Substitutions in a nanobody directed at a Tim44-like domain

The target was a Tim44-like domain-containing protein from Pseudomonadota.

Target sequence: MYAEIKLDIDERHGATQRTEVVTLNADVLEASEEGHRQIVSVRFHGMLREDSEQATPFDETWHLSRPADASRGWVVAGIQQNI

Starting nanobody, numbered sequentially rather than by an antibody scheme: QVQLVESGGGLVQAGGSLRLSCAASGNLSLFNIVGWYRQTPGSQRELVATILGILGGGAGNTNYVDSVKGRFTISGDNAKNTVYLQMSSLKPEDTAVYYCNLIKINLARRGVTDYWGQGTQVTVSS

A model of the two together, with the target as the first chain:
């Protein structure tokens, strides 16, 4: 059994913390090929609530990459906080 | 696990149209980025188009490589967990195996996992 999907929203390793998405927006900023890499950049922004606390804003850009020769799958190459 | 099944390929004359489908099933996340790629023998898979959010109400934000802009349109049907590639004004150089790739986003863990379909052949005769 692959537990990956059961961990997508609220899985915690040995913890009882919960994260709730109050609002969420996502925008693909870039999808391109440069040399030997394929790049997808996505901005995630909205409001999150952790453990029933007050909702807080988040705004970050993820940069995903994979080698064009398909030697590896997509990975998160970087995350930039916009706020 | 996520499974992707491409369909809709076939033989078509130059100038014709085809519509490819990528049906996703299994344990999808709130946001997924689906892309179409194509590959000819001896080459690497070329990115063609991407769309954000085939499940959970993604924005439908799309991107295309320059060689297909104006001819190809990527779209999604969230109710069917399916992404489409509408190909128009097809040229012999569009002949390739077309693959879909799904990037499953895990926001809480700041991670991704991706999956590939088995591909569907598109052949454009001159």
């Amino acid at each position: 059994m692959y537990a990956e999907i059961k961990l997508d929203i609220d899985e915690r390793h040995g913890a009882t913390q919960r994260t709730e998405v109050v609002t969420l927006n996502a925008d693909v900023l870039e999808a391109s090929e440069e040399g030997h890499r394929q790049i997808v950049s996505v901005r995630f922004h909205g409001m999150l609530r952790e453990d029933s606390e007050q909702a807080t804003p988040f705004d970050e850009t993820w940069h995903l990459s994979r080698p064009a020769d398909a030697s590896r799958g997509w990975v998160v190459a970087g995350i930039q906080q916009n706020i | 696990q996520v499974q992707l099944v491409e369909s809709g390929g076939g033989l078509v004359q130059a100038g014709g149209s085809l519509r490819l489908s990528c049906a996703a099933s299994g344990n999808l996340s709130l946001f997924n980025i689906v892309g179409w790629y194509r590959q000819t023998p001896g080459s690497q898979r070329e990115l063609v188009a991407t769309i954000l959010g085939i499940l959970g109400g993604g924005a439908g934000n799309t991107n295309y490589v320059d060689s297909v802009k104006g001819r190809f349109t990527i779209s999604g049907d969230n109710a069917k967990n399916t992404v489409y590639l509408q190909m128009s004004s097809l040229k012999p150089e569009d002949t390739a195996v077309y693959y879909c790739n799904l990037i499953k986003i895990n926001l809480a863990r700041r991670g991704v996992t991706d999956y590939w379909g088995q591909g569907t052949q598109v052949t454009v005769s001159s």

All structures and binding effects described here were computed, and none was measured.

Round 1 tested I33W/R109H. In the binder, I33 of CDR1 lay against target V42, and R109 of CDR3 grazed target R12. The variant was flagged as probably looser than the starting design, which remained the running best. It could not be placed reliably on the target, although tryptophan may have been too bulky beside V42.

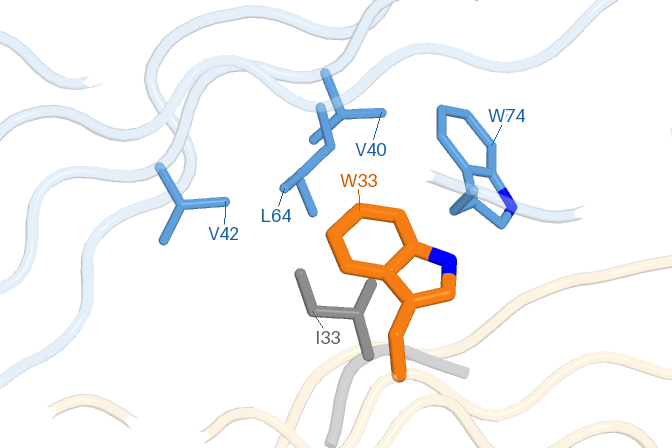
Binder I33W near target V40, V42, L64 and W74, with the old side chain gray, the new one orange and target residues blue. In every panel, a dashed line is a polar contact in that particular model; the description keeps to bonds found in a majority of the models.

Round 2 tested L28I/L52I. Binder L28 had no lasting contact, while L52 in CDR2 rested on target strand residues A26, D27 and V28. The variant was predicted to bind about as well as the running best and was not kept. I52 retained target A26 and V28 and exchanged D27 for V42, suggesting that either aliphatic isomer suited this patch.

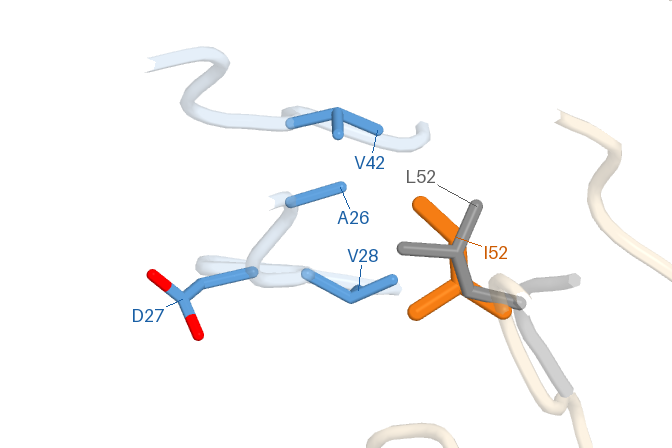
Binder L52I with target A26, D27, V28 and V42.

Round 3 introduced N27D/R109W, where binder N27 lacked a stable contact and R109 brushed target R12. Between the running best and the variant, the prediction favored neither, and the pair was set aside. W109 lay against target helix residues E11 and R12, and the binder shifted. Its Y37 gained a hydrogen bond to target R66 while its R45 lost a backbone hydrogen bond to target Q38, so gains and losses may have cancelled.

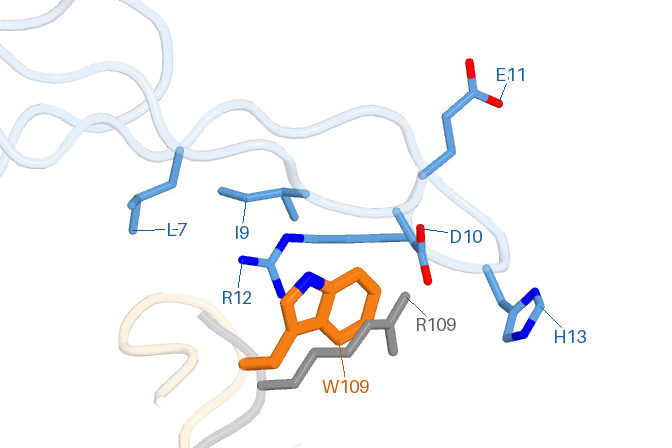
Binder R109W with target L7 and I9 through H13.

In round 4, G26Y/V112Y changed binder G26, which had no regular partner, and V112, which nestled against target L64, W74, V75 and V76. The main finding was a large predicted weakening of the interaction. No dependable pose emerged, but a site fitted by a compact valine plausibly lacked room for tyrosine.

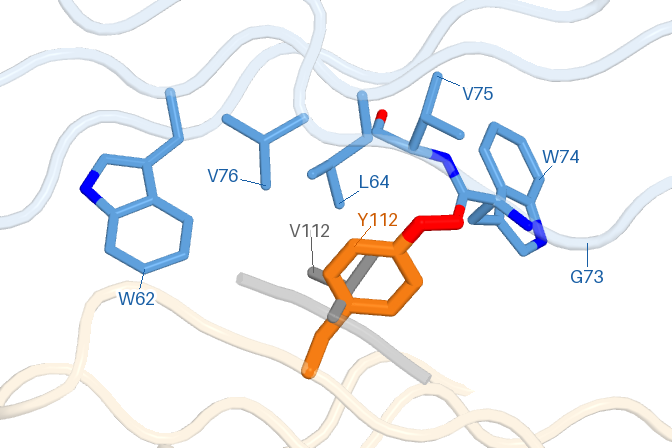
Binder V112Y with target W62, L64 and G73 through V76.

Round 5 examined K104A/L107M in CDR3. Binder K104 made no persistent contact, and L107 touched target L24, F44 and W62. The pair was judged probably indistinguishable from the running best and was not adopted. M107 kept both aromatic partners but lost target L24, so a flexible hydrophobic chain seemed an adequate replacement and no more.

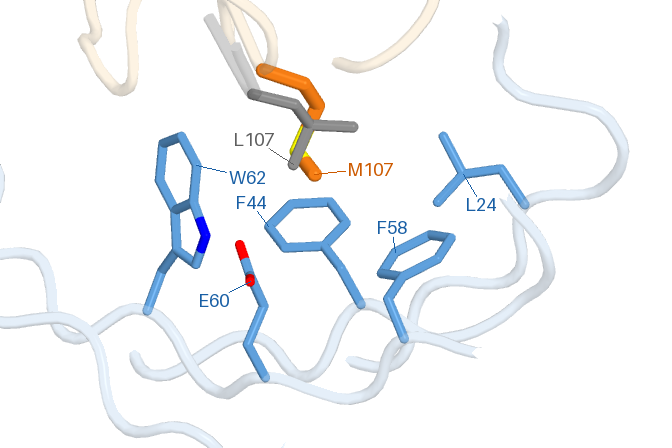
Binder L107M with target L24, F44, F58, E60 and W62.

Round 6 combined S29R/L52N/D114P. Binder S29 had no stable partner, L52 covered target A26, D27 and V28, and D114 touched target G73 and W74, hydrogen bonding to the W74 backbone. The variant was predicted to bind worse, and its placement was uncertain. Asparagine would offer less nonpolar surface and proline could not preserve the hydrogen bond, so either might have contributed.

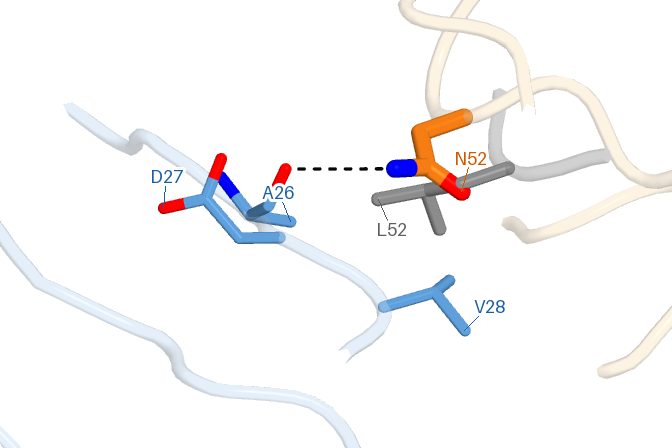
Binder L52N with target A26, D27 and V28.

Round 7 tested N27L/G111F. Binder N27 made no lasting contact, and G111 only skimmed target W62 and V76. Of the running best and the variant, neither was the better predicted binder, so the former stayed. L27 found no partner and F111 remained as marginal as the glycine, suggesting that the added hydrophobic surface went largely unburied.

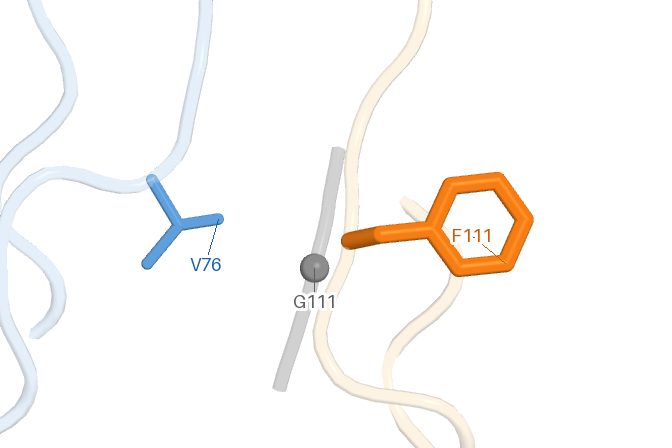
Binder G111F beside target V76.

Round 8 applied D114N/Y115R. Binder D114 lay on target G73 and W74 and bonded to the W74 backbone, whereas Y115 had no consistent contact. The predicted effect was a weaker interaction. Without a trustworthy pose the cause stayed open, though a neutral amide may have accepted the hydrogen bond less well than a carboxylate.

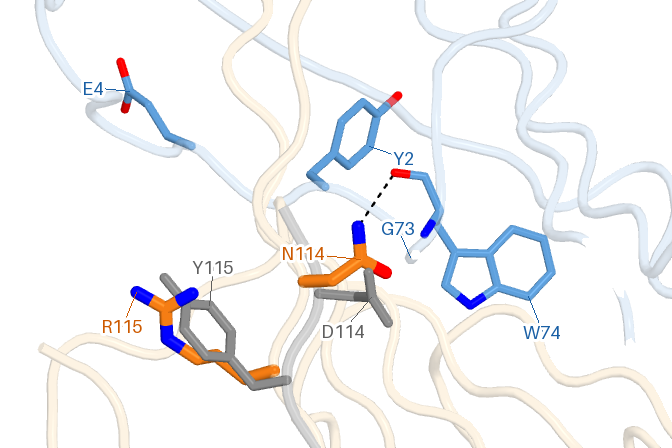
Binder D114N/Y115R with target Y2, E4, G73 and W74.

Round 9 introduced S29T/G111D. Binder S29 lacked a regular contact, and G111 grazed target W62 and V76. The variant was flagged as probably tighter and became the running best. T29 still had no partner and D111 still only grazed the same residues, so the contacts did not explain the gain.

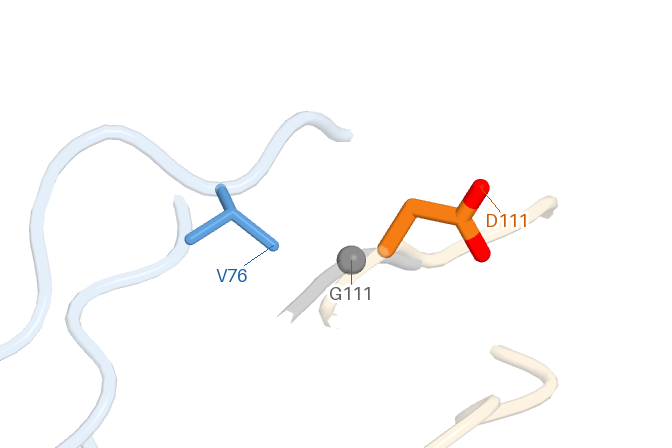
Binder G111D beside target V76.

Round 10 tested I33W/I103F/V112L. Binder I33 now lightly touched target V40, V42 and L64, I103 sat on target L64 and W74, and V112 met target L64 and W74 through V76. The variant was predicted to bind far worse. It had no reliable pose, but enlarging three side chains around target L64 could have overcrowded the interface.

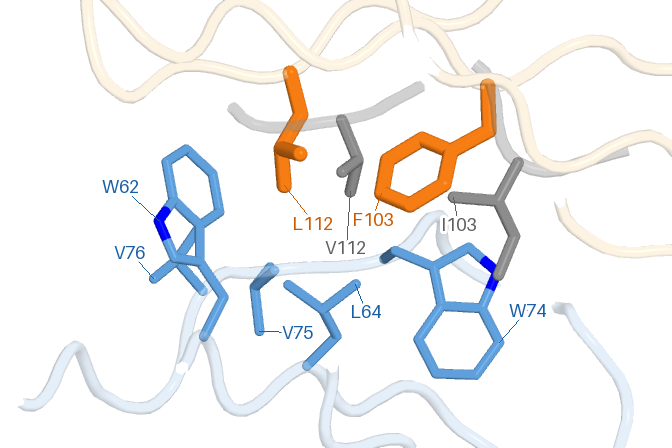
Binder I103F/V112L with target W62, L64, W74, V75 and V76.

Round 11 examined L30V/G53I/L107F. In the running best, binder L30 touched target I5 and L7, G53 had no stable contact, and L107 met target L24, F44 and W62. Of the two designs, the better predicted binder was the variant, which was carried forward. F107 kept the leucine's partners and added target I9 and F58, while V30 held only target I5 and I53 had no lasting contact. Elsewhere, binder I33 and L47 gained target V28 and S32, respectively, and binder N61 lost target D27. The phenyl ring probably filled an aromatic-rich site more fully than leucine or methionine, although its effect was not isolated.

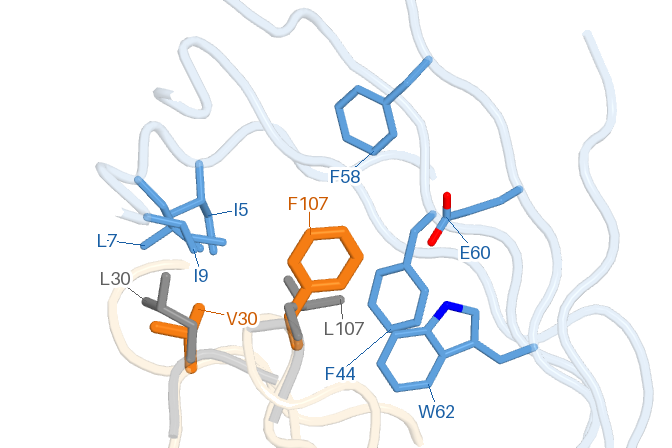
Binder L30V/L107F with target I5, L7, I9, F44, F58 and W62.

In round 12, V30L/R110V restored leucine at binder position 30, where valine touched target I5, and replaced R110, which formed a salt bridge with target E60 and lay on W62 and I79. The key result was a stronger predicted interaction, making this the running best. L30 still met target I5. V110 gave up the salt bridge, kept target W62 and I79 and added R12. Binder F107 also reached target L7 and R12, and binder R109 formed a salt bridge with target E11. The shorter side chain at 110 may have let CDR3 settle against the target helix.

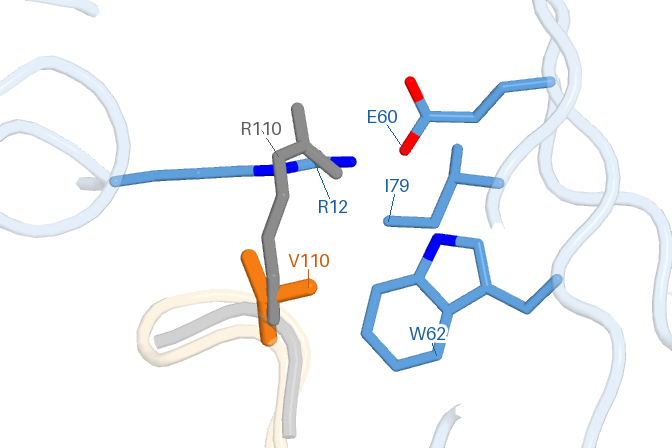
Binder R110V with target R12, E60, W62 and I79.

Round 13 tested I105Y/F107L/A108N. Binder I105 rested on target F44 and W62, F107 contacted target L7, I9, R12, L24, F44, F58 and W62, and A108 touched target I9. The set was judged probably much looser than the running best and gave no credible pose. Crowding at 105, reduced filling at 107 and a polar group at 108 were all possible causes.

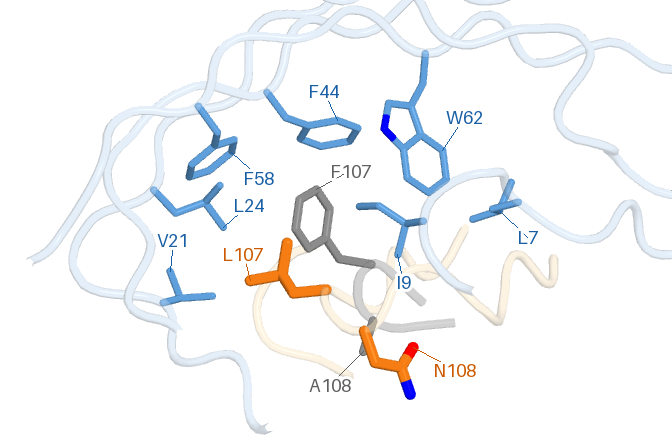
Binder F107L/A108N with target L7, I9, L24, F44, F58 and W62.

Round 14 applied I54S/F107L/V110R. Binder I54 touched target M1, F107 occupied the site around target F44 and F58, and V110 met target R12, W62 and I79. The variant was expected to bind worse. S54 lost its contact and L107 held only target F44 and W62. R110 regained the salt bridge to target E60, but binder R109 lost its bridge to target E11. The recovered charge pair apparently did not offset these losses.

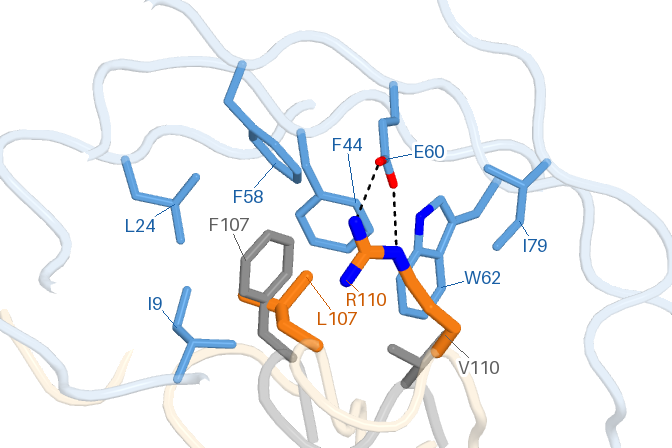
Binder F107L/V110R with target I9, L24, F44, F58, E60, W62 and I79.

Round 15 introduced I103W/I105T, replacing binder isoleucines that lay on target L64 and W74 and on target F44 and W62, respectively. Between the two designs, the prediction favored the running best by a wide margin. The variant could not be positioned with confidence. Tryptophan may have been too large at 103, and threonine too small and polar for the aromatic surface at 105.

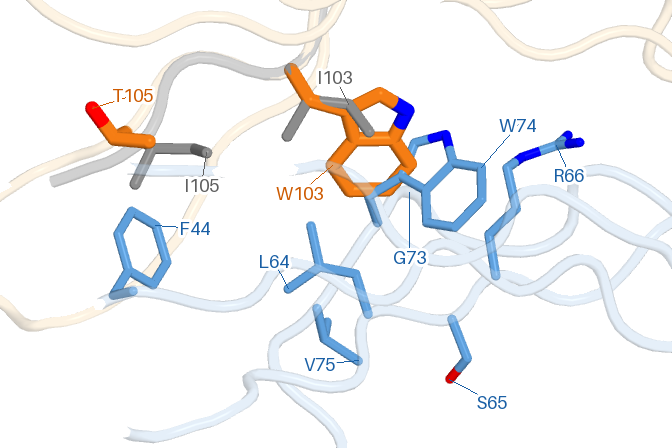
Binder I103W/I105T, laid onto the earlier design's pose, with target F44, L64, R66 and W74.

Round 16 tested the reversions F107L/V110R/D111G. Binder F107 filled the aromatic site, V110 touched target R12, W62 and I79, and D111 skimmed target W62 and V76. Their predicted effect was to weaken the interaction. L107 reached only target L24, F44 and W62, R110 again paired with target E60, and G111 stayed marginal. Binder A108 lost target I9, and binder R109 lost its salt bridge to target E11. As in round 14, this suggested that F107 and V110 together held the loop against that part of the target.

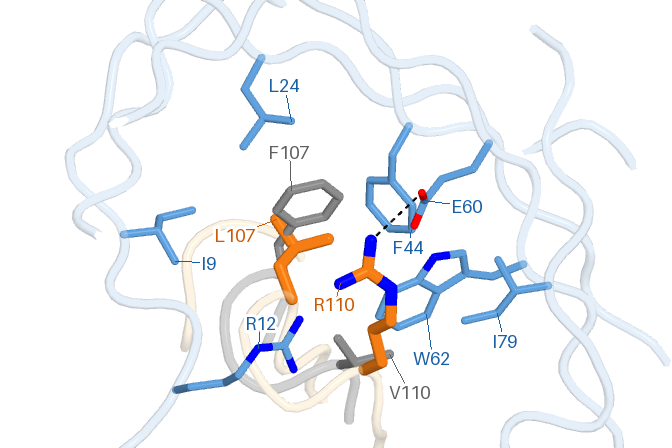
Binder F107L/V110R with target I9, R12, L24, F44, E60, W62 and I79.

Round 17 examined N101G/N106K. Binder N101 hydrogen bonded to target W74, and N106 brushed target W62. The pair was flagged as probably far looser than the running best. No reliable complex was obtained, but glycine has no side chain to bond with W74, which offered one likely reason.

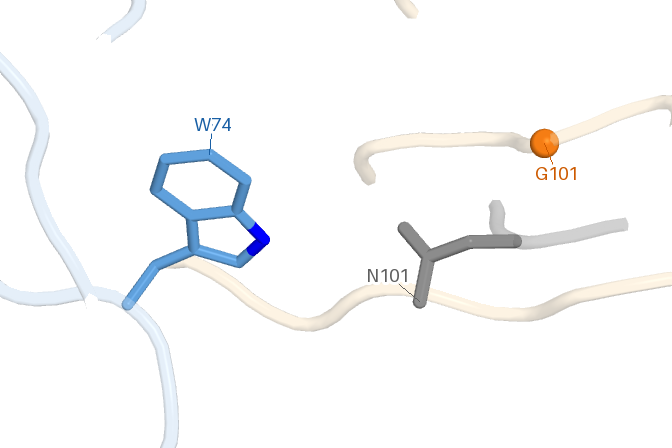
Binder N101G beside target W74.

Round 18 tested L30I/I103R. Binder L30 touched target I5, and I103 sat on target L64 and W74. The variant was predicted to bind far worse, with no well-defined pose. A long, charged side chain on that nonpolar patch seemed a likelier cause than the conservative change at 30.

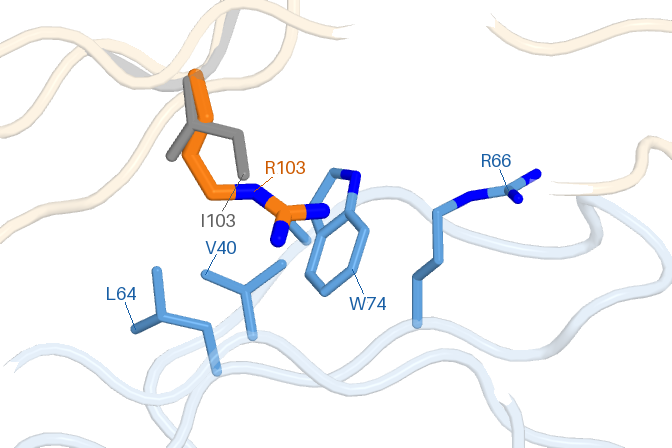
Binder I103R, laid onto the earlier design's pose, with target V40, L64, R66 and W74.

Round 19 combined L52V/N101T/N106R. Binder L52 lay on target A26 and V28, N101 bonded to target W74, and N106 grazed target W62. Of the two designs, the running best was by far the better predicted binder, and the variant's placement was unresolved. Like round 17, this one both replaced N101 and put a positive charge at 106, so those explanations could not be separated, and the shorter residue at 52 may also have mattered.

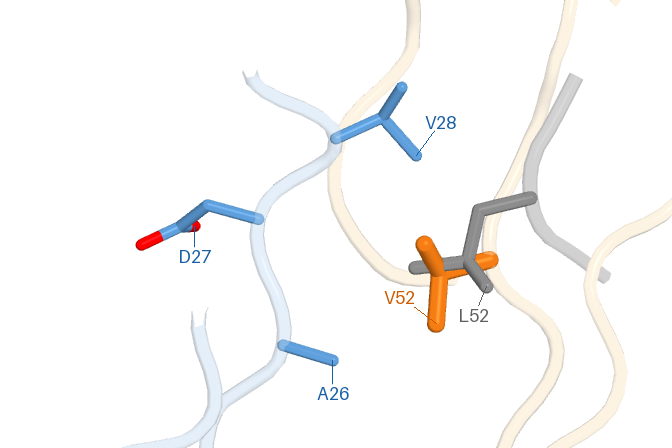
Binder L52V with target A26, D27 and V28.

The best design overall came from round 12. It carried S29T/G53I/L107F/R110V/G111D, had a confidently modelled interface and was predicted to bind far better than the starting nanobody.

Final sequence: QVQLVESGGGLVQAGGSLRLSCAASGNLTLFNIVGWYRQTPGSQRELVATILIILGGGAGNTNYVDSVKGRFTISGDNAKNTVYLQMSSLKPEDTAVYYCNLIKINFARVDVTDYWGQGTQVTVSS

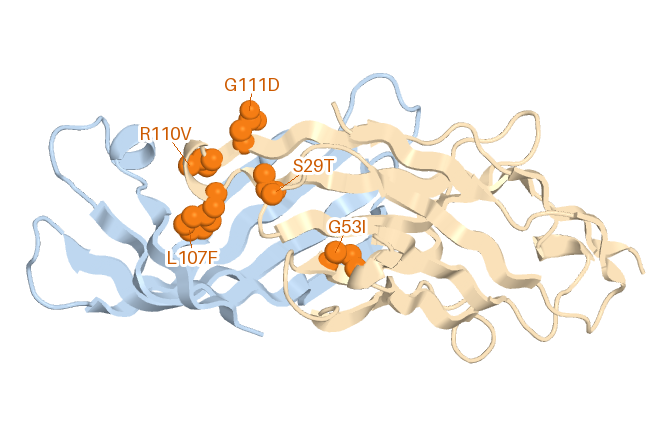
The final complex, with the target pale blue, the binder pale orange and side chains that differ from the start as orange spheres.

Overall, the predictions favored a binder whose CDR3 covered the target's nonpolar strands with closely sized side chains. These were phenylalanine at 107 among target F44, F58 and W62, isoleucine at 105 on target F44 and W62, and isoleucine at 103 and valine at 112 on target L64 and W74. Alongside F107, a compact valine at 110 was preferred to a salt-bridging arginine. Binder N101 and D114 supplied hydrogen bonds to target W74. Outside CDR3, binder F31, I33, L47 and L52 extended the nonpolar contact along target L24 through E33, with isoleucine also tolerated at 52. Binder T29, I53 and D111 accompanied gains without a clear structural role.

The predictions disfavored variants with bulkier residues at binder positions 33, 103 or 112, a charge at 103, tyrosine or threonine at 105, replacement of D114, or replacement of N101 together with a basic residue at 106. Because every round changed several residues, these preferences for individual positions remain inferences.